Student: An exposed valine sits among charged side chains on a helix of the target, a bacterial polymerase beta nucleotidyltransferase domain-containing protein.

The target sequence is: MKKPVSKIVRPSEKERALARLSKRYRLSAFYAFGSRAKDAAALVRRKSGKLARSDRDVDIAVLPDVQVVLSAREKVEISLELEELLGAPRVDLVILPEADPFLALNIVRGELLYANDLDRQARHELYVLRRAGDLIPFKKERIRMIMEEGAR

The starting minibinder, 90 residues long, is: MSAEEDVDAMIAIYERLQDEGEFISEEDVEEIAEILERLRRAAEEEGSEDTLEKWRFIKKLFRFIYKEYKGQSKLLDKIYERFIPPDDED

Here is the predicted structure of the unmutated complex.
């Protein structure tokens, strides 16, 4: 059942470009993470422009549609398209399902740039949080072992 | 070996490593270096839009490989610095 629309939302040019990439490559969501995440999110939401000059990579993650596996060629193509879209000299692309649990947690806590299915995006974020949470007991035990000092 | 063949060879290496590899072998690293040098040289000598695009593509693909295997081989790390210096991204 479709949700009623209470307000007309007009996507920016960059949001429309992400929507086109989403359709072409079968991608459910885009995230920005890392030190430039807020800058990238602001740019995507604005009408036009490009990122301020920086020697740091722009970290972007994608969540492919269910059961979609991106080829090497597709990964490179998406990276290059994102560089052009953001006006960035270098995009560091991560495929969210391929990320280790703590990297995945950093990604989903970053900035959501675009999603074509908010229910899928939200469910995947819960999966990431649960997966990271399952590792917390091992992390606590490791911290205890590290906190031990002195020769035994 | 043509530029297209070099791109195809690097893709094959990457996909094999994705399927099988916790570790990258020195033989793989040497093959990657040869591919990078050949395609860089082809792009410099021809300067065509096609060879420049293939050079950009293969550098980006090598960055995916390097992220997974950096630190496993001194040669791999040196190749990365040689072919992907910060200034070469323009």
């Amino acid at each position: 059942m479709k949700k009623p629309v209470s307000k007309i939302v007009r996507p920016s040019e960059k949001e429309r470009a992400l929507a086109r990439l989403s359709k072409r490559y079968r991608l459910s969501a885009f995230y920005a993470f890392g030190s430039r995440a807020k800058d990238a999110a602001a740019l995507v939401r604005r009408k036009s422009g490009k990122l301020a000059r920086s020697d740091r990579d722009v970290d972007i993650a994608v969540l492919p549609d269910v059961q979609v596996v991106l080829s090497a060629r597709e990964k490179v193509e998406i990276s290059l398209e994102l560089e052009e879209l953001l006006g960035a000299p270098r995009v560091d692309l991560v495929i969210l399902p391929e990320a280790d649990p703590f990297l995945a947690l950093n990604i989903v806590r970053g900035e959501l740039l675009y999603a074509n299915d908010l229910d899928r995006q939200a469910r995947h974020e819960l999966y990431v949080l649960r997966r990271a949470g399952d590792l917390i007991p091992f992390k606590k035990e490791r911290i205890r072992m590290i906190m031990e000092e002195g020769a035994r | 070996m043509s530029a297209e063949e070099d791109v195809d060879a690097m893709i094959a290496i990457y996909e094999r490593l994705q399927d099988e590899g916790e570790f990258i072998s020195e033989e793989d690293v040497e093959e990657i270096a040869e591919i990078l040098e050949r395609l860089r040289r082809a792009a410099e000598e021809e300067g065509s839009e096609d060879t420049l695009e293939k050079w950009r593509f293969i550098k980006k693909l090598f960055r995916f490989i390097y992220k997974e295997y950096k630190g496993q081989s001194k040669l791999l790390d040196k190749i990365y610095e040689r072919f992907i210096p910060p200034d070469d991204e323009d």

How do they meet?

Tutor: All structures and binding outcomes here are computational estimates, not measurements. That valine, target Val76, is covered by Phe57, Lys60, Leu61 and Phe64 from the binder's third helix. The binder's first helix lies beside target Ala72, Arg73 and Lys75. Each variant is built on the running best and compared with it, beginning with this design.

Student: Take E15D, K60G and K67I. Glu15 grazes target Ser71 and Ala72. Lys60 packs against target Val76 and Ser79, pairs with Glu83 and hydrogen-bonds to Val91's backbone. Lys67 pairs with target Asp92 and bonds to Leu93's backbone.

Tutor: This variant ranks worse, with no reliable placement. Removing both lysines probably costs their salt bridges, and glycine tends to loosen helices.

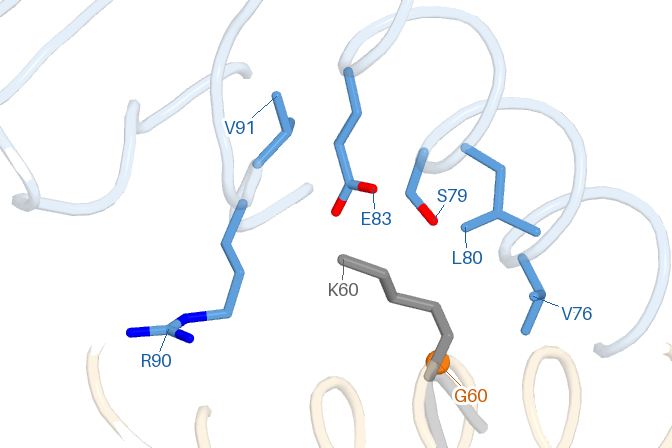
K60G near target Val76, Ser79 and Glu83, with the old side chain gray, the new orange and target residues blue. Throughout, dashed lines are the polar contacts of just the one model drawn; the discussion ignores those that don't recur across predictions.

Student: What about E15S, K60R and F64H? Besides Glu15 and Lys60, this replaces Phe64, which rests on target Lys75, Val76 and Leu93.

Tutor: It is expected to be a much weaker binder, and its position is uncertain. Arginine keeps the charge, but histidine, smaller and more polar than phenylalanine, may suit that greasy patch poorly.

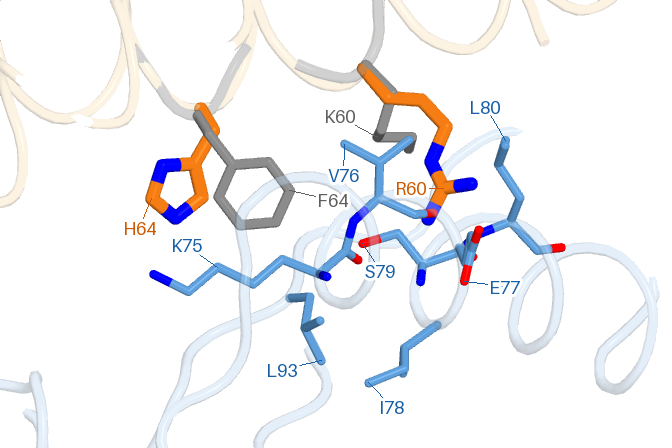
K60R and F64H, overlaid on the earlier pose, near target Lys75, Val76 and Leu93.

Student: Suppose K60R comes with F64W and E89H. Both helix positions cover target Val76, while loop residue Glu89 has no steady contact.

Tutor: The swaps are predicted to impair binding. No dependable pose emerges, so crowding by two larger side chains is only a guess.

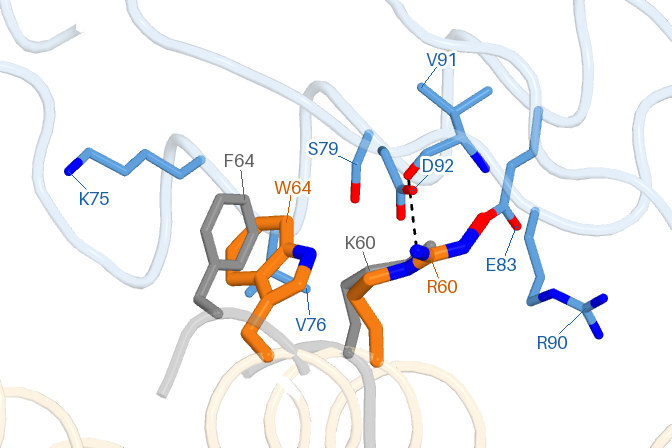
K60R and F64W near target Val76, Glu83 and Val91.

Student: And E4F, E15I and K67H? Glu4 brushes target Arg73, Glu15 brushes Ser71 and Ala72, and Lys67 holds Asp92 and Leu93.

Tutor: That ranks far worse, without a convincing pose. Histidine is shorter than lysine and mostly neutral, so it probably cannot keep the salt bridge. Replacing two surface glutamates with hydrophobic residues may also matter.

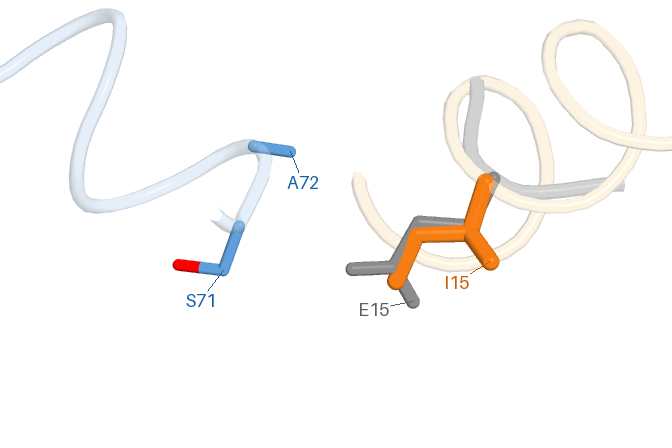
E15I, overlaid on the earlier pose, beside target Ser71 and Ala72.

Student: How about I11M, K60M and I65V? Ile11 just reaches target Ala72 and Arg73, Lys60 spans Val76, Ser79, Glu83 and Val91, and Ile65 has no steady partner.

Tutor: This one is expected to be a stronger binder and becomes the running best. Met11 packs on target Arg73, and Met60 on Val76, Ser79 and Leu80. Binder Arg63 trades target Asp57 for Glu83, while Tyr14 loses its hydrogen bond to target Lys75. Flexible, nonpolar methionines plausibly fit these surfaces better, though no swap is isolated.

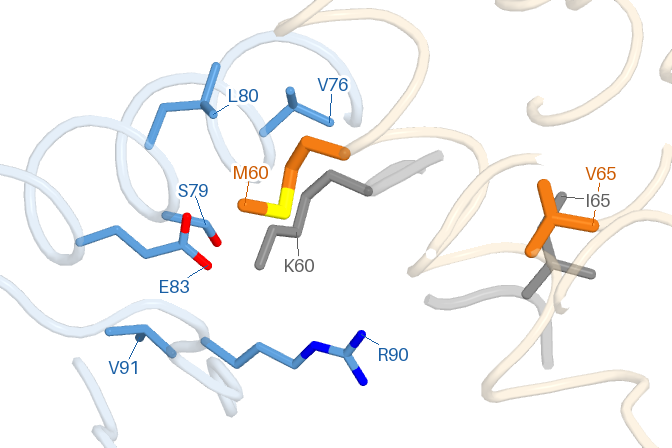
K60M and I65V, with target Val76, Ser79, Leu80 and Glu83.

Student: Now E31R, K78E and P85V. Of these, only Pro85 has a steady contact, a backbone hydrogen bond to target Arg90.

Tutor: The variant ranks better, so all three carry forward. None of the new residues holds the target, although Met60 adds packing on target Glu83. The contacts do not clearly explain the gain.

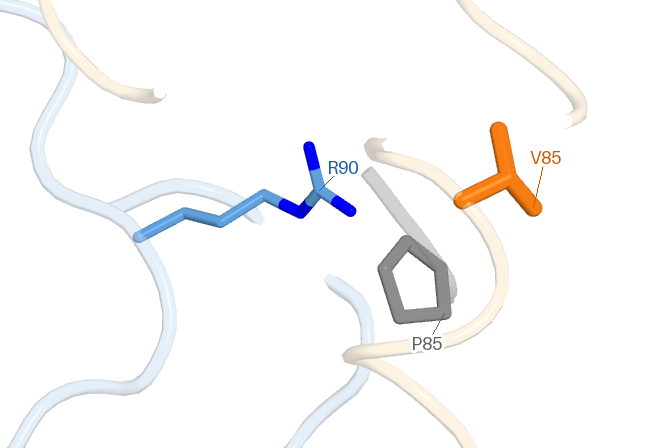
P85V near target Arg90.

Student: L17Q, D19R and E22A replace first-helix and loop residues without steady target contacts. What happens?

Tutor: They are predicted to improve binding and join the running best. They still make no steady contacts, but binder Tyr14 regains its hydrogen bond to target Lys75. Any effect is presumably indirect.

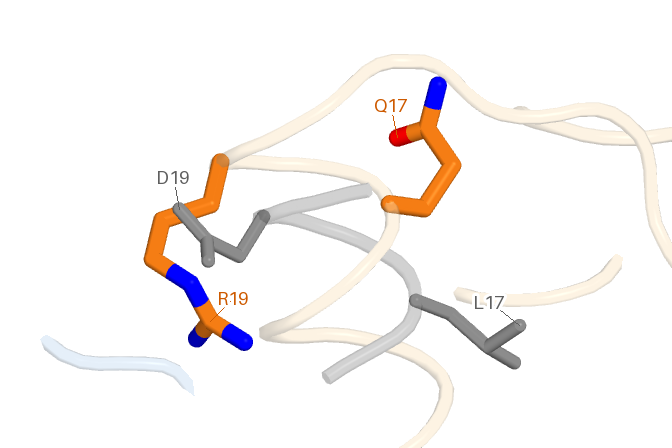
L17Q and D19R, with no target residue close enough to be drawn.

Student: Consider E15M, R56Y and F57W. Glu15 grazes target Ala72, Arg56 grazes Leu80, and Phe57 lies on Arg73 and Val76.

Tutor: The ranking is far worse, and no trustworthy pose results. Two bulky neighboring rings may be hard to fit against the target helix.

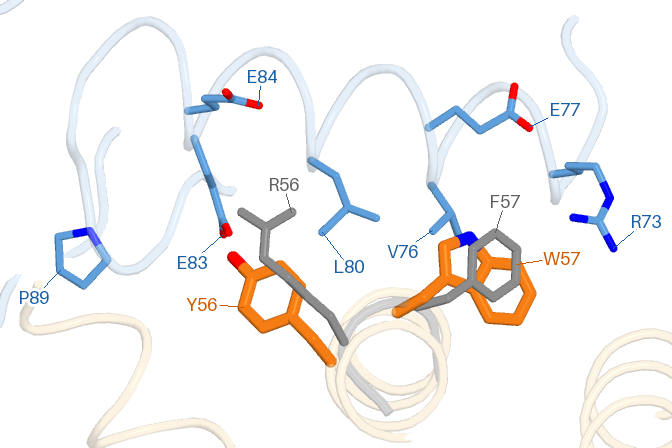
F57W and R56Y, overlaid on the earlier pose, near target Arg73, Val76 and Leu80.

Student: What of E15Y, R56V and F64Q? The same two light contacts change, along with the ring on target Lys75, Val76 and Leu93.

Tutor: Binding is predicted to be greatly impaired, with the placement unresolved. Polar glutamine is probably a poor cover for valine and leucine, and valine at 56 favors helices less than arginine does.

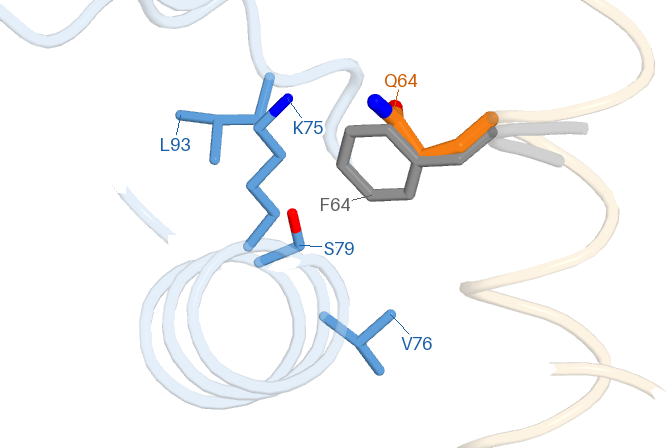
F64Q, overlaid on the earlier pose, near target Lys75, Val76 and Leu93.

Student: Then E15Q, L61F and F64W? Glu15 skims target Ala72, while Leu61 and Phe64 share Val76.

Tutor: This is expected to be a far weaker binder. Gln15 has no steady contact. Phe61 still touches target Val76, but Trp64 keeps only Lys75 and Leu93. Binder Tyr14 and Arg63 lose hydrogen bonds to target Lys75 and Val91's backbone, respectively. The larger rings may disturb the fit around the valine.

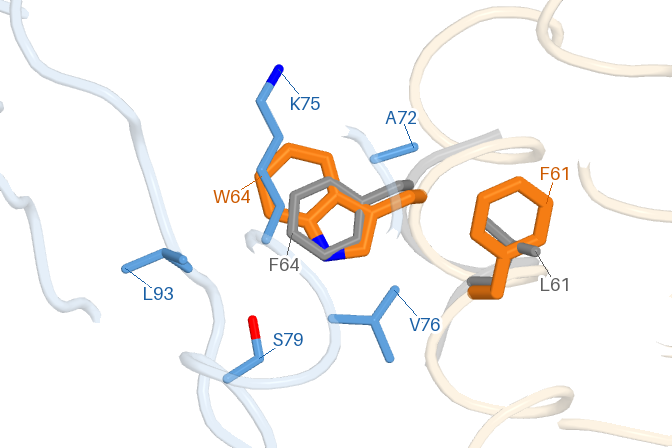
F64W and L61F near target Lys75, Val76 and Leu93.

Student: Try Y14K, Q18R, F57Y and L61V. Tyr14 packs on target Ala72 and bonds to Lys75, which Gln18 brushes. Phe57 covers target Arg73 and Val76, and Leu61 also meets Val76.

Tutor: It ranks far worse and yields no reliable pose. New positive charges near target Lys75 could be repelled, and the shorter Val61 may leave a gap.

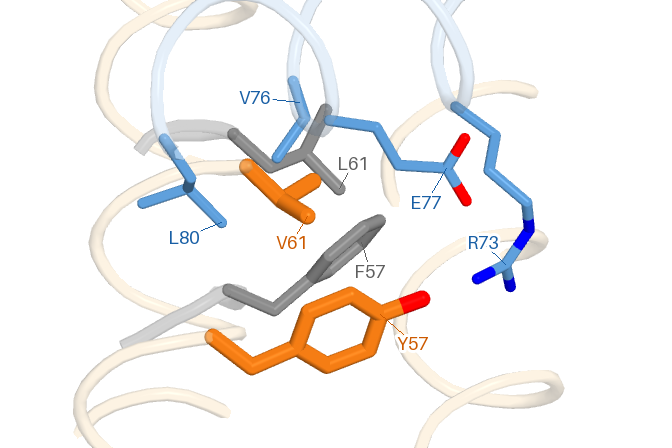
F57Y and L61V, overlaid on the earlier pose, near target Arg73 and Val76.

Student: And M1P, V7I, A9E and Y69F? Val7 lightly touches target Arg73, and the others have no steady partners.

Tutor: A stronger binder is expected, making this the running best. Ile7 still only grazes target Arg73 and the rest stay unengaged, so their contacts leave the gain unexplained.

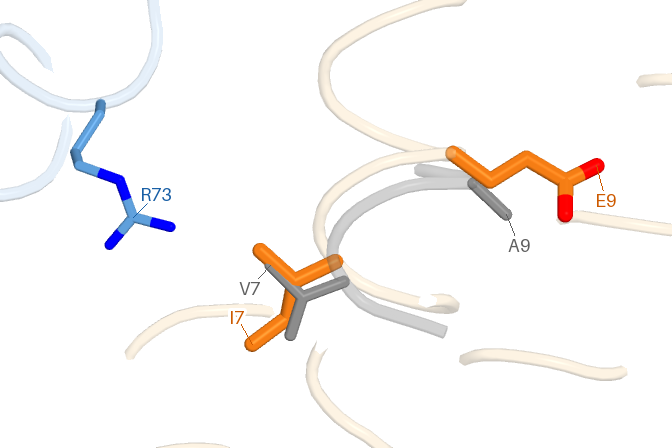
V7I and A9E, with target Arg73.

Student: Take D8E, R63L, F64W and E89I. Asp8 skims target Arg73. Arg63 pairs with target Asp57 and Glu83, packs on Arg90 despite their like charge, and bonds to Val91's backbone. Phe64 covers its usual patch, and Glu89 is free.

Tutor: These are predicted to impair binding severely. The binder shifts, putting Trp64 on target Phe138 and Lys139 and taking Phe57 off target Leu80. Glu8, Leu63 and Ile89 hold nothing steadily. Leucine cannot supply arginine's polar network, which may help fix the pose.

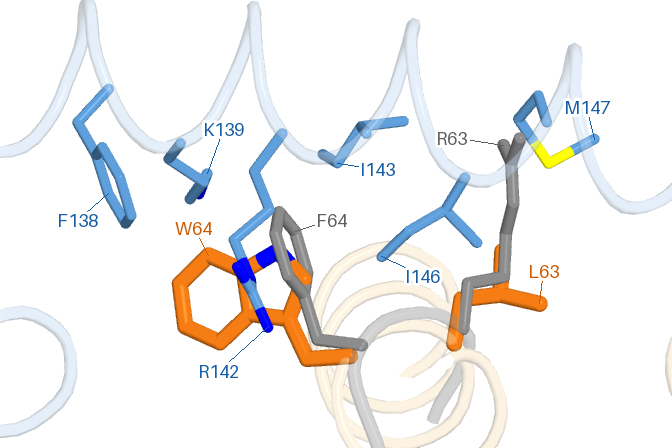
F64W and R63L, with the old binder overlaid on the new pose, near target Phe138 and Lys139.

Student: What about Y14F, F57D and F64H? Tyr14 packs on target Ala72 and Lys75 and bonds to the latter. Phe57 now spans target Arg73, Val76 and Leu80, and Phe64 spans Lys75, Val76 and Leu93.

Tutor: That ranks far worse, with no credible placement. Both rings over target Val76 give way to polar groups, probably sacrificing hydrophobic burial, and position 14 loses its bonding hydroxyl.

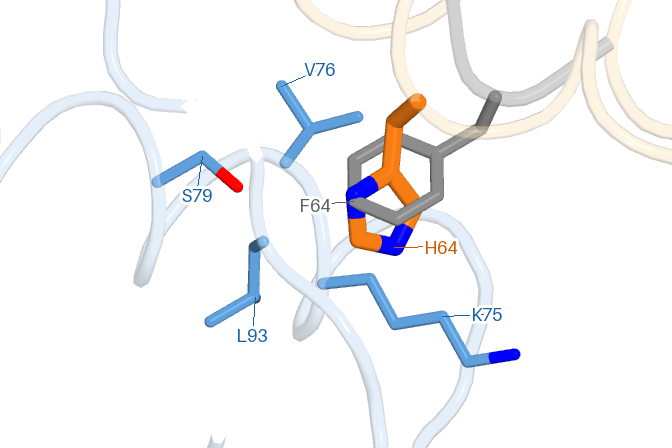
F64H, overlaid on the earlier pose, near target Lys75, Val76 and Leu93.

Student: How do E15Y, F64I, K67R and E89R fare? Glu15 now packs on target Ala72 and bonds to its backbone. Phe64 covers target Lys75, Val76 and Leu93, Lys67 holds Asp92 and Leu93, and Glu89 is free.

Tutor: A much weaker binder is expected, its pose uncertain. Isoleucine stays hydrophobic and arginine stays positive, so shape may matter too, although the other swaps could be responsible.

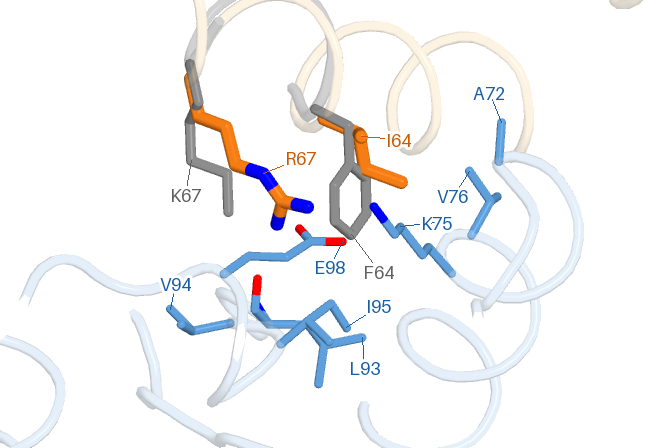
K67R and F64I, overlaid on the earlier pose, near target Lys75, Val76 and Leu93.

Student: Consider I7T, M60Y, F64W and P86E. Ile7 grazes target Arg73 and Pro86 grazes Arg90. Met60 lies on target Val76, Ser79 and Leu80, with Phe64 sharing Val76.

Tutor: The variant ranks far worse. Thr7 still grazes, and Glu86 loses touch. Tyr60 keeps methionine's packing and adds hydrogen bonds to target Glu83 and Val91's backbone. Binder Asp8 and Asp88 gain salt bridges to target Arg73 and Arg90, while Arg63 loses target Asp57. Trp64 again misses Val76, perhaps outweighing the polar gains.

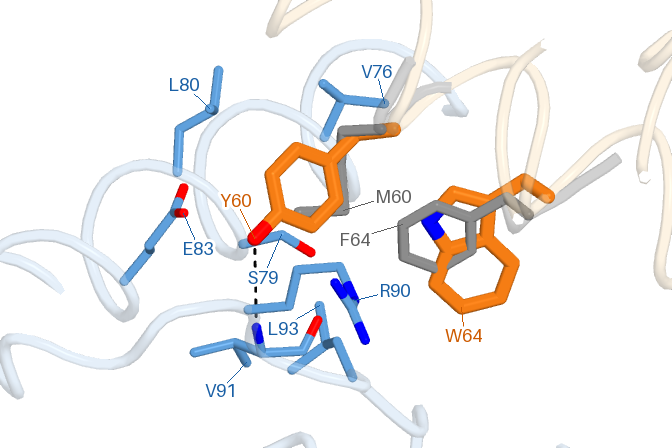
M60Y and F64W near target Val76, Glu83, Val91 and Leu93.

Student: And I7V, F57Y and E89K? Ile7 brushes target Arg73, Phe57 covers Arg73, Val76 and Leu80, and Glu89 has no steady partner.

Tutor: They are predicted to impair binding greatly. Val7 still brushes and Lys89 stays free. Tyr57 hydrogen-bonds to target Arg73 and keeps Val76, but no longer packs on Arg73 or Leu80. Binder Phe64 gains target Ser79 and Asp88 pairs with target Arg90, while Arg63 loses target Asp57. The hydroxyl may draw the ring away from its broader packing.

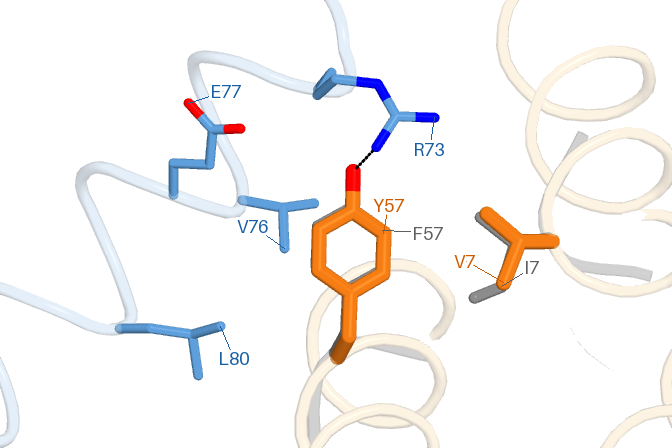
F57Y and I7V near target Arg73, Val76 and Leu80.

Student: Which design is best overall?

Tutor: The one carrying I11M, K60M and I65V; E31R, K78E and P85V; L17Q, D19R and E22A; and M1P, V7I, A9E and Y69F. It ranks far better than the start, and its predicted interface is confident.

Its sequence is: PSAEEDIDEMMAIYERQQREGAFISEEDVERIAEILERLRRAAEEEGSEDTLEKWRFIKMLFRFVYKEFKGQSKLLDEIYERFIVPDDED

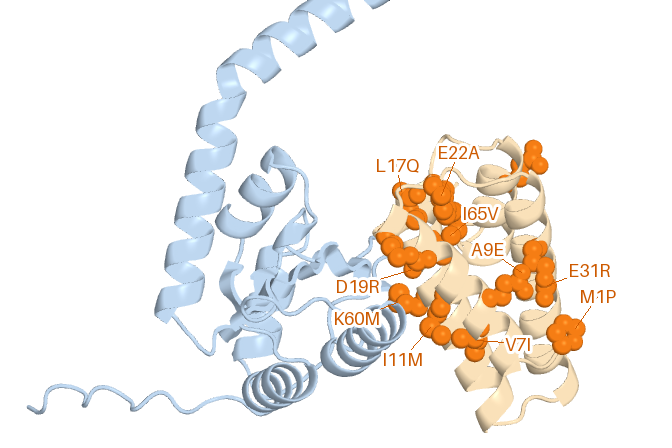
The whole final complex, target pale blue and binder pale orange, with side chains that differ from the start as orange spheres.

Student: So what does this target want?

Tutor: The predictions favor a fitted hydrophobic cover over target Val76, extending to Leu80 and Leu93, made by binder Phe57, Met60, Leu61 and Phe64. From the first helix, they favor Met11 against target Ala72 and Arg73, Tyr14 bonding to target Lys75, and Glu15 at target Ala72.

At the rim they favor complementary charges: binder Glu4 with target Arg73, Arg63 with target Asp57 and Glu83, and Lys67 with target Asp92. Arg63 and Lys67 also bond to the target strand's backbone, and binder Tyr80 bonds to target Arg90.

They disfavor larger or more polar replacements at 57 and 64, replacing Arg63 or Lys67, and trading central packing for extra hydrogen bonds. Every variant altering Glu15 or Phe64 ranks worse, but swaps always come in groups, so each single-position preference remains an inference.